# Residue replacements in a minibinder against an SCP2 domain-containing protein

A lone phenylalanine, set in a helix among several methionines, was the only aromatic residue at the site considered here. The target was an SCP2 domain-containing protein from Alphaproteobacteria, possibly one domain of a longer chain, and its partner was a 93-residue minibinder. All structures and binding outcomes below were computed rather than measured.

Target sequence: MVDDILEELRNRSGDLRSLNASVRFLLGQEGEVIRVDGRASPISITREDGDSDCTIRISPENLQKLINGKLNPMLAFTMGKLKVEGSMGVAMKLAQLLDD

Starting binder sequence: SYVDYDELFALVRRVAKKHGINLIIYRNGIFRLFSSDGTMTERTDKDEAFAFARDNRAAIFVLGGSNLPLDDGVFFFQRFSAEKLLRKIKKLE

Folding the sequences together gives this model.
């Protein structure tokens, strides 16, 4: 599942070109990570963990729904389906770039 | 492109209650505070609305061309047309 999500997110990398920040997704309880480095050229989307401006805690299933436009990030936030640590502004920028 | 705002707000109340969530819709100078218990309260004072957002983990939806200066580093918000908000909320109905 995580590798499928990674590939789906990489397919959206064109939408993320203006991010200019780093975000790590912590996926569920097992500590799996997807890290997006929008300062890299081309944008880096990997399973390697690292310092990031923003950490988003979310289940793999809910992240997949976000990437596919089946779940709005704002509603996910208020439902407690995702939690943001660090820069809220970066999280909102990412949400805007992924908004279908 | 026409959205019936009474129907939109009624749907938002049902969805907020169904999912136990709090959210704010801002339009034309009025904050509508939708509570997880299915109630809606109107406020014009942004400090009261922002306190509600902080206290209740409420997301803020700014509709249409409404002008609301927001601190991007503090609040989780998006700017939507009413039509887009309706589409997104209907998926949760």

Each mutant was made from the best design so far, called the template, and compared with it. The starting binder, which could not be placed reliably on the target, was the first template.

## Asp72 to Ala, Gln78 to Glu and Leu92 to Arg

In this binder, changing Asp72 to Ala, Gln78 to Glu and Leu92 to Arg reduced predicted binding. The replacements altered charges in a loop, the fifth strand and the third helix, respectively. Neither design had a dependable pose, so contacts could not explain the decline. The template was kept.

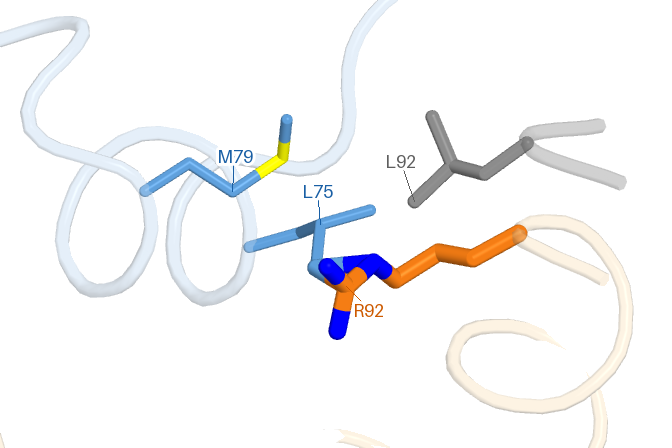
Binder Leu92 to Arg near target Leu75 and Met79, with the old side chain in gray, the new one in orange and target residues in blue. Each close-up shows one of several predicted models, with close polar atoms joined by dashes; the text follows the consensus of the predictions, so the two can differ.

## Phe76 to Trp

The Phe76 to Trp form of the binder was predicted to grip the target far more tightly. A well-defined complex emerged, in which this loop tryptophan lay against target Pro73, Met74, Phe77, Met88, Met92 and Ala95. An indole offers more surface than a phenyl ring, and flexible methionines mould readily around aromatic faces, so the larger ring probably filled this nonpolar patch well enough to anchor the binder. The mutant became the template.

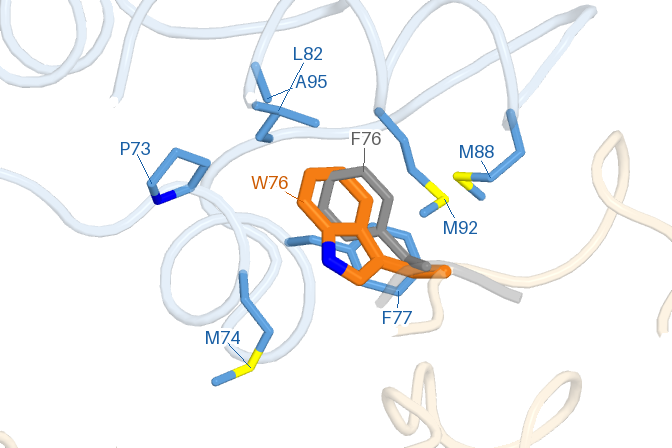
Binder Phe76 to Trp among target residues including Met74, Phe77, Met88 and Met92.

## Asn22 to Ser

When Asn22 to Ser was engineered into the binder, the target found it a looser partner in the prediction. Both loop residues only grazed target Thr78. Elsewhere, binder Lys91 gained a hydrogen bond to the backbone of target Asp100, while binder Arg57 stopped resting on target Phe77. The cost may therefore have been indirect. Asn22 was retained.

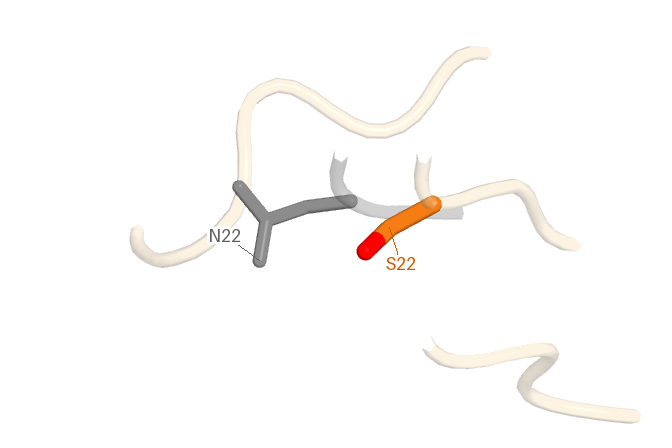
Binder Asn22 to Ser, with no target residue near enough to be drawn.

## Phe75 to Leu, Phe80 to His and Lys88 to Glu

With Phe75 to Leu, Phe80 to His and Lys88 to Glu in place, the binder was predicted to outbind the template by a wide margin. Binder Phe80 and Lys88 had made no lasting contact, whereas His80, in a loop, hydrogen-bonded to target Asn72, and Glu88, in the third helix, lay against the same residue. Unlike a phenyl ring, histidine has nitrogens that can pair with an amide. Binder Leu75, like the loop phenylalanine before it, merely brushed target Met88 and Met92.

The whole binder also shifted. Its Asn22 and Arg57 gained backbone hydrogen bonds to target Thr78, and its Phe61 met target Leu75, which binder His19 and Ile21 had left. A main-chain hydrogen bond between binder Asp72 and target Gly89 disappeared. No single replacement could be credited, and all three entered the template.

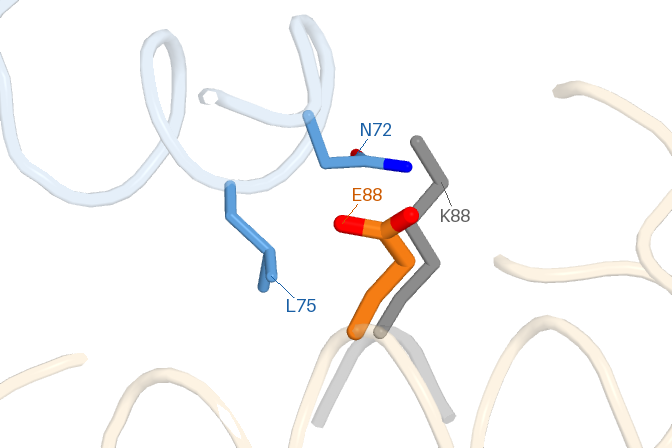
Binder Lys88 to Glu beside target Asn72 and Leu75, with the old binder laid onto the new pose.

## Asn22 to Leu

When Asn22 to Leu was applied to the binder, predicted binding went down. The backbone hydrogen bond from this position to target Thr78 gave way to a glancing contact. Binder Arg57 also lost its hold on target Phe77 and Thr78, although binder Ala59 now reached that phenylalanine. Since serine had also disturbed Arg57, asparagine may have supported a loop shape that helped seat this edge of the interface. The template stood.

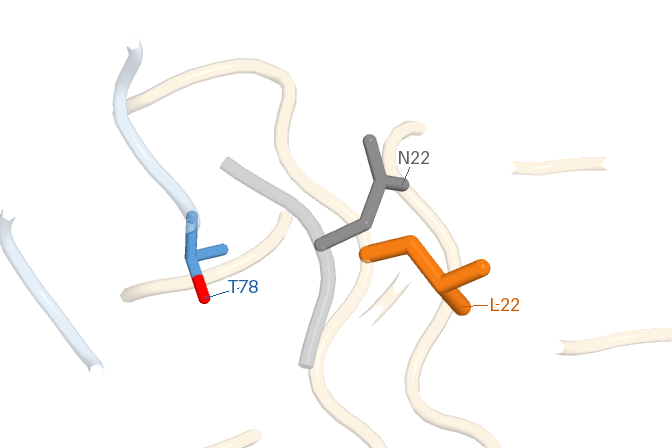
Binder Asn22 to Leu next to target Thr78.

## Asn22 to Asp, Ile60 to Val and Leu75 to Phe

In this binder, Asn22 to Asp, Ile60 to Val and Leu75 to Phe together sharply reduced predicted binding. No reliable pose remained. In the template, Asn22 had bonded through its backbone to target Thr78, Ile60 in the fourth strand had skimmed target Met74, and Leu75 had skimmed target Met88 and Met92. The earlier sensitivity of position 22 made aspartate a suspect, but the effects could not be separated, and all three were discarded.

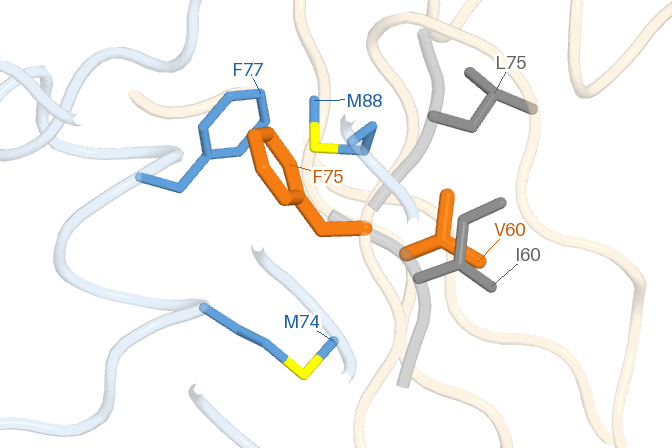
Binder Leu75 to Phe and Ile60 to Val, laid onto the template's pose, with target Met74, Phe77 and Met88.

## Trp76 to Tyr

The Trp76 to Tyr form of the binder was computed to grip the target much less tightly. Tryptophan had nestled among target Pro73, Met74, Phe77, Leu82, Val84, Met88, Ala91, Met92 and Ala95, of which tyrosine kept only Met92. Binder Gln78 also lost its hydrogen bond to that methionine's backbone. A smaller ring bearing a polar hydroxyl presumably suited this oily hollow poorly. Trp76 stayed.

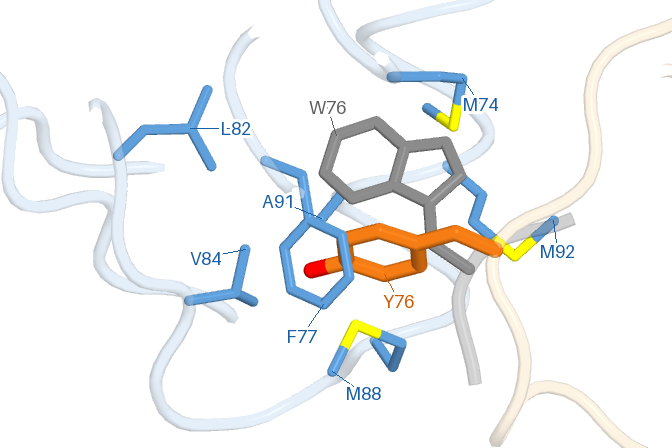
Binder Trp76 to Tyr with target residues including Met74, Phe77, Leu82, Met88 and Met92.

## Ile89 to Tyr

Engineering Ile89 to Tyr into the binder gave the target a far looser predicted partner. Isoleucine, in the third helix, had rested against target Leu75, a natural pairing of aliphatic side chains. The mutant had no settled position on the target, perhaps because the long, rigid phenol could not fit the same space. It was set aside.

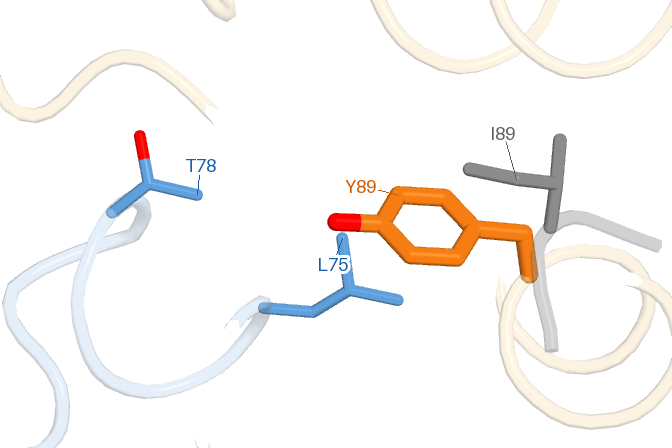
Binder Ile89 to Tyr, laid onto the template's pose, with target Leu75 and Thr78.

## Leu23 to Lys, Phe77 to Leu and Lys84 to Arg

With Leu23 to Lys, Phe77 to Leu and Lys84 to Arg in place, the binder was predicted to fall far short of the template. Its placement became uncertain. Previously, binder Leu23 in the first strand had grazed target Leu75, binder Phe77 in the fifth strand had leaned on target Met92, and binder Lys84 in the third helix had formed a salt bridge with target Asp99. A charge at a hydrophobic strand position may have been disruptive, but no replacement was isolated, and none was kept.

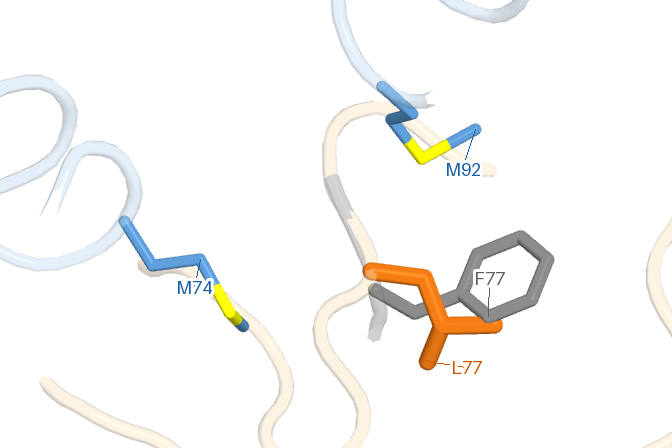
Binder Phe77 to Leu, laid onto the template's pose, with target Met74 and Met92.

## Arg57 to Lys

When Arg57 to Lys was applied to the binder, computed binding dropped steeply. This loop arginine had lain against target Phe77, hydrogen-bonded to the backbone of target Phe77 and Leu82, and bonded through its own backbone to target Thr78. Lysine yielded no trustworthy pose, which suggested that positive charge alone was insufficient here. The template kept arginine.

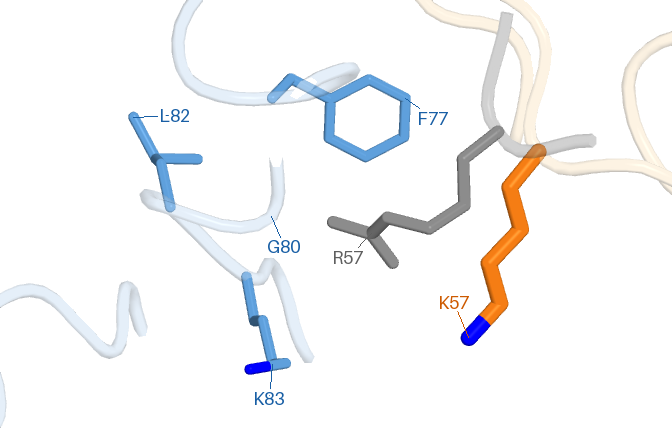
Binder Arg57 to Lys, laid onto the template's pose, with target Phe77, Gly80, Leu82 and Lys83.

## Phe77 to Ile

In this binder, Phe77 to Ile boosted predicted binding. Phenylalanine had pressed on target Met92, whereas isoleucine scarcely reached it, so the contacts did not explain the gain. Beta-branched residues favor strands, and isoleucine may have steadied the fifth strand immediately beside binder Trp76. This mutant became the template.

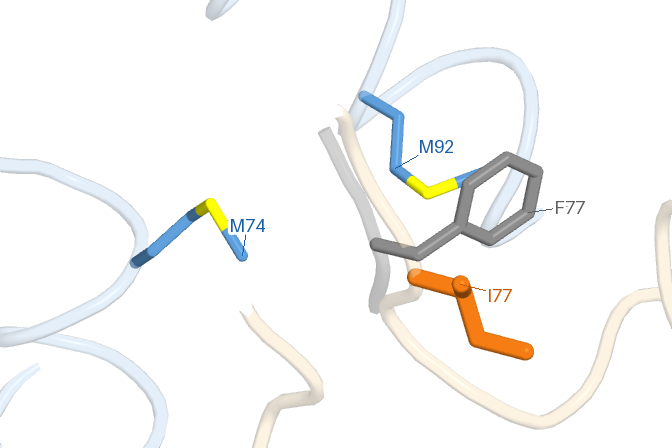
Binder Phe77 to Ile near target Met74 and Met92.

## Leu23 to Ile, Arg57 to Tyr and Ala59 to Met

The form of the binder carrying Leu23 to Ile, Arg57 to Tyr and Ala59 to Met was predicted to grip far less tightly. It lacked a clear pose. In the template, Leu23 had lightly touched target Leu75 and Thr78, while Arg57 had engaged target Phe77 and Thr78. Binder Ala59, in a loop, had sat against target Met74 with its backbone bonded to target Thr78. Bulky side chains may have crowded this close approach, though the cause remained unresolved. The template was unchanged.

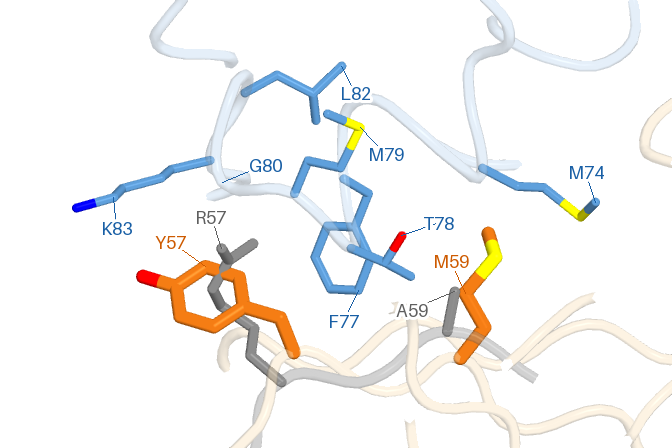
Binder Arg57 to Tyr and Ala59 to Met with target residues including Met74, Phe77, Thr78 and Leu82.

## Ala59 to Glu

Once Ala59 to Glu was engineered into the binder, the target was expected to find it a much looser partner. Alanine's methyl group had fitted against target Met74 while letting the backbone reach target Thr78. With glutamate, the binder could not be placed with confidence, plausibly because a larger, charged group had neither room nor a compensating charge there. Ala59 was retained.

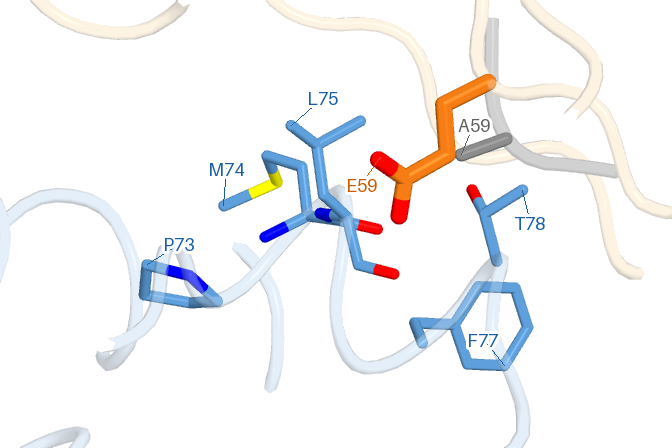
Binder Ala59 to Glu with target Pro73, Met74, Leu75, Phe77 and Thr78.

## Arg57 to Glu

With Arg57 to Glu in place, the modelled binder greatly underperformed the template. Arginine's packing on target Phe77 and its hydrogen bonds with that residue and target Thr78 gave way to an ill-defined complex. A carboxylate cannot donate a hydrogen bond to a backbone carbonyl, although this comparison did not establish that as the cause. The mutant was dropped.

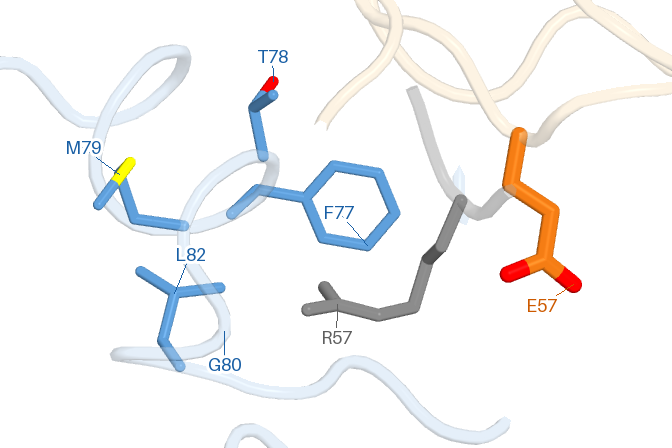
Binder Arg57 to Glu with target Phe77, Thr78, Met79, Gly80 and Leu82.

## Trp76 to Tyr alongside binder Ile77

When Trp76 to Tyr was applied to the binder now carrying Ile77, predicted binding fell a long way. This time tyrosine kept contact with target Pro73, Met74, Phe77, Met88 and Met92, losing only Ala91 and Ala95. Occupying the hollow was apparently not enough, and the fuller reach of the indole, or its lack of a hydroxyl, seemed to matter in both templates. Tryptophan remained.

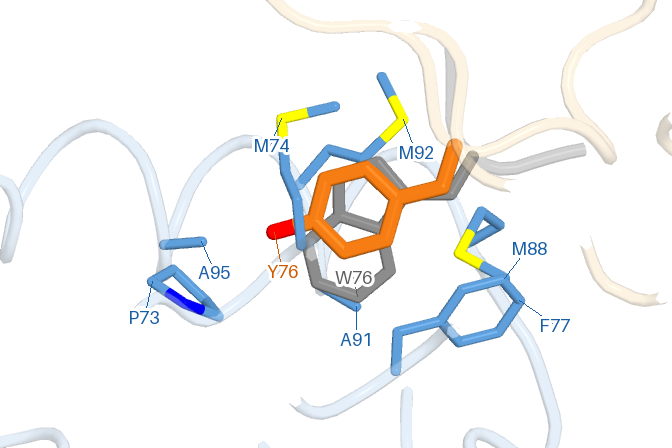
Binder Trp76 to Tyr with target residues including Met74, Phe77, Ala91, Met92 and Ala95.

## Ile60 to Arg

In this binder, Ile60 to Arg greatly reduced modelled binding. Arginine lay against target Met74, which isoleucine had only skimmed, and binder Ala59 and Phe61 gained packing on target Thr78 and Asn72, respectively. However, binder Gln78 switched its hydrogen bond from the backbone of target Met92 to target Asn72, and binder His80 left target Met74. The new contacts may have displaced better ones, or the charge may have strained the binder's fold. Ile60 was kept.

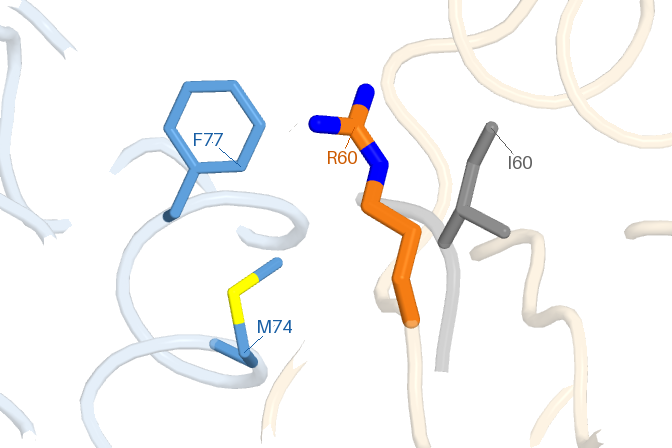
Binder Ile60 to Arg near target Met74 and Phe77.

## Arg57 to Asp

The Arg57 to Asp form of the binder was predicted to grip the target about as tightly as the template did. Aspartate only brushed target Phe77 and Thr78, giving up arginine's hydrogen bonds. Binder Leu85 gained contact with target Leu75, while binder Ala59 lost its packing on target Met74. Arginine's charge and bonds thus seemed not to be indispensable, and the contacts did not explain why aspartate was tolerated when lysine and glutamate were not. With no clear gain, the template stood.

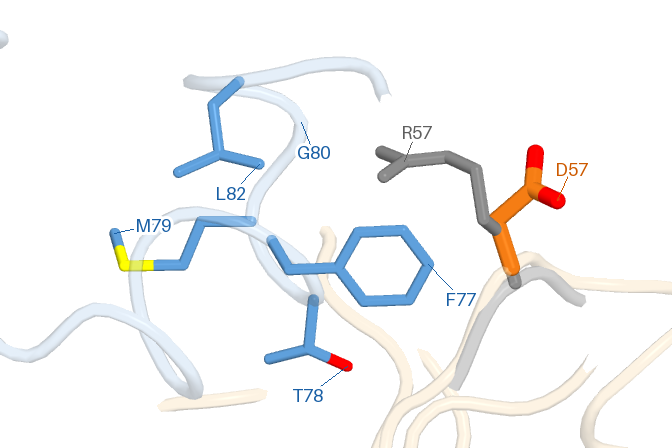
Binder Arg57 to Asp with target Phe77, Thr78, Met79, Gly80 and Leu82.

## The resulting design

The best design overall carried Phe75 to Leu, Phe76 to Trp, Phe77 to Ile, Phe80 to His and Lys88 to Glu. It had a confidently modelled interface and was predicted to bind far better than the starting binder.

Final binder sequence: SYVDYDELFALVRRVAKKHGINLIIYRNGIFRLFSSDGTMTERTDKDEAFAFARDNRAAIFVLGGSNLPLDDGVLWIQRHSAEKLLREIKKLE

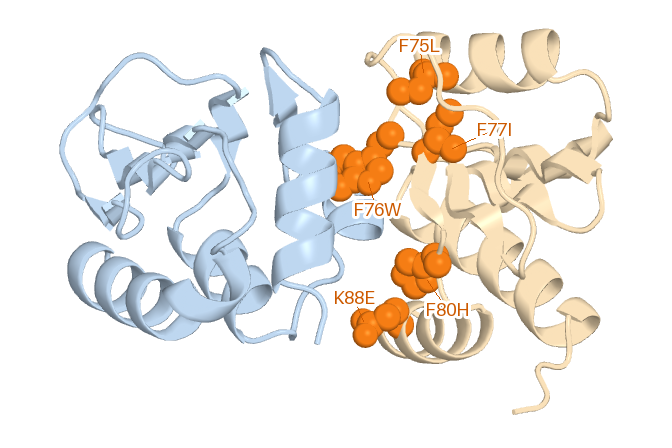
The whole final complex, with the target in pale blue, the binder in pale orange and side chains that differ from the start as orange spheres.

## What the predictions favored

Above all, the predictions favored tryptophan at binder position 76, filling the hollow around target Met74, Phe77, Met88 and Met92, with isoleucine preferred to phenylalanine next along the binder. Nonpolar packing continued through binder Phe61 and Ile89 on target Leu75, and binder His19, Ile21 and Leu92 on target Met79.

Polar contacts bordered this patch. Binder Asn22, Arg57 and the small Ala59 offered their backbones to target Thr78. Binder Gln78 bonded to the backbone of target Met92, binder His80 to target Asn72, and binder Lys84 paired with target Asp99, although these three positions were never varied alone.

The binder replacements to avoid were tyrosine at 76 or 89, glutamate at 59, arginine at 60, serine or leucine at 22, and lysine or glutamate at 57, where aspartate was tolerated. As modelled, this target preferred a large aromatic anchor, closely fitted hydrophobic neighbors and loops able to approach its Thr78.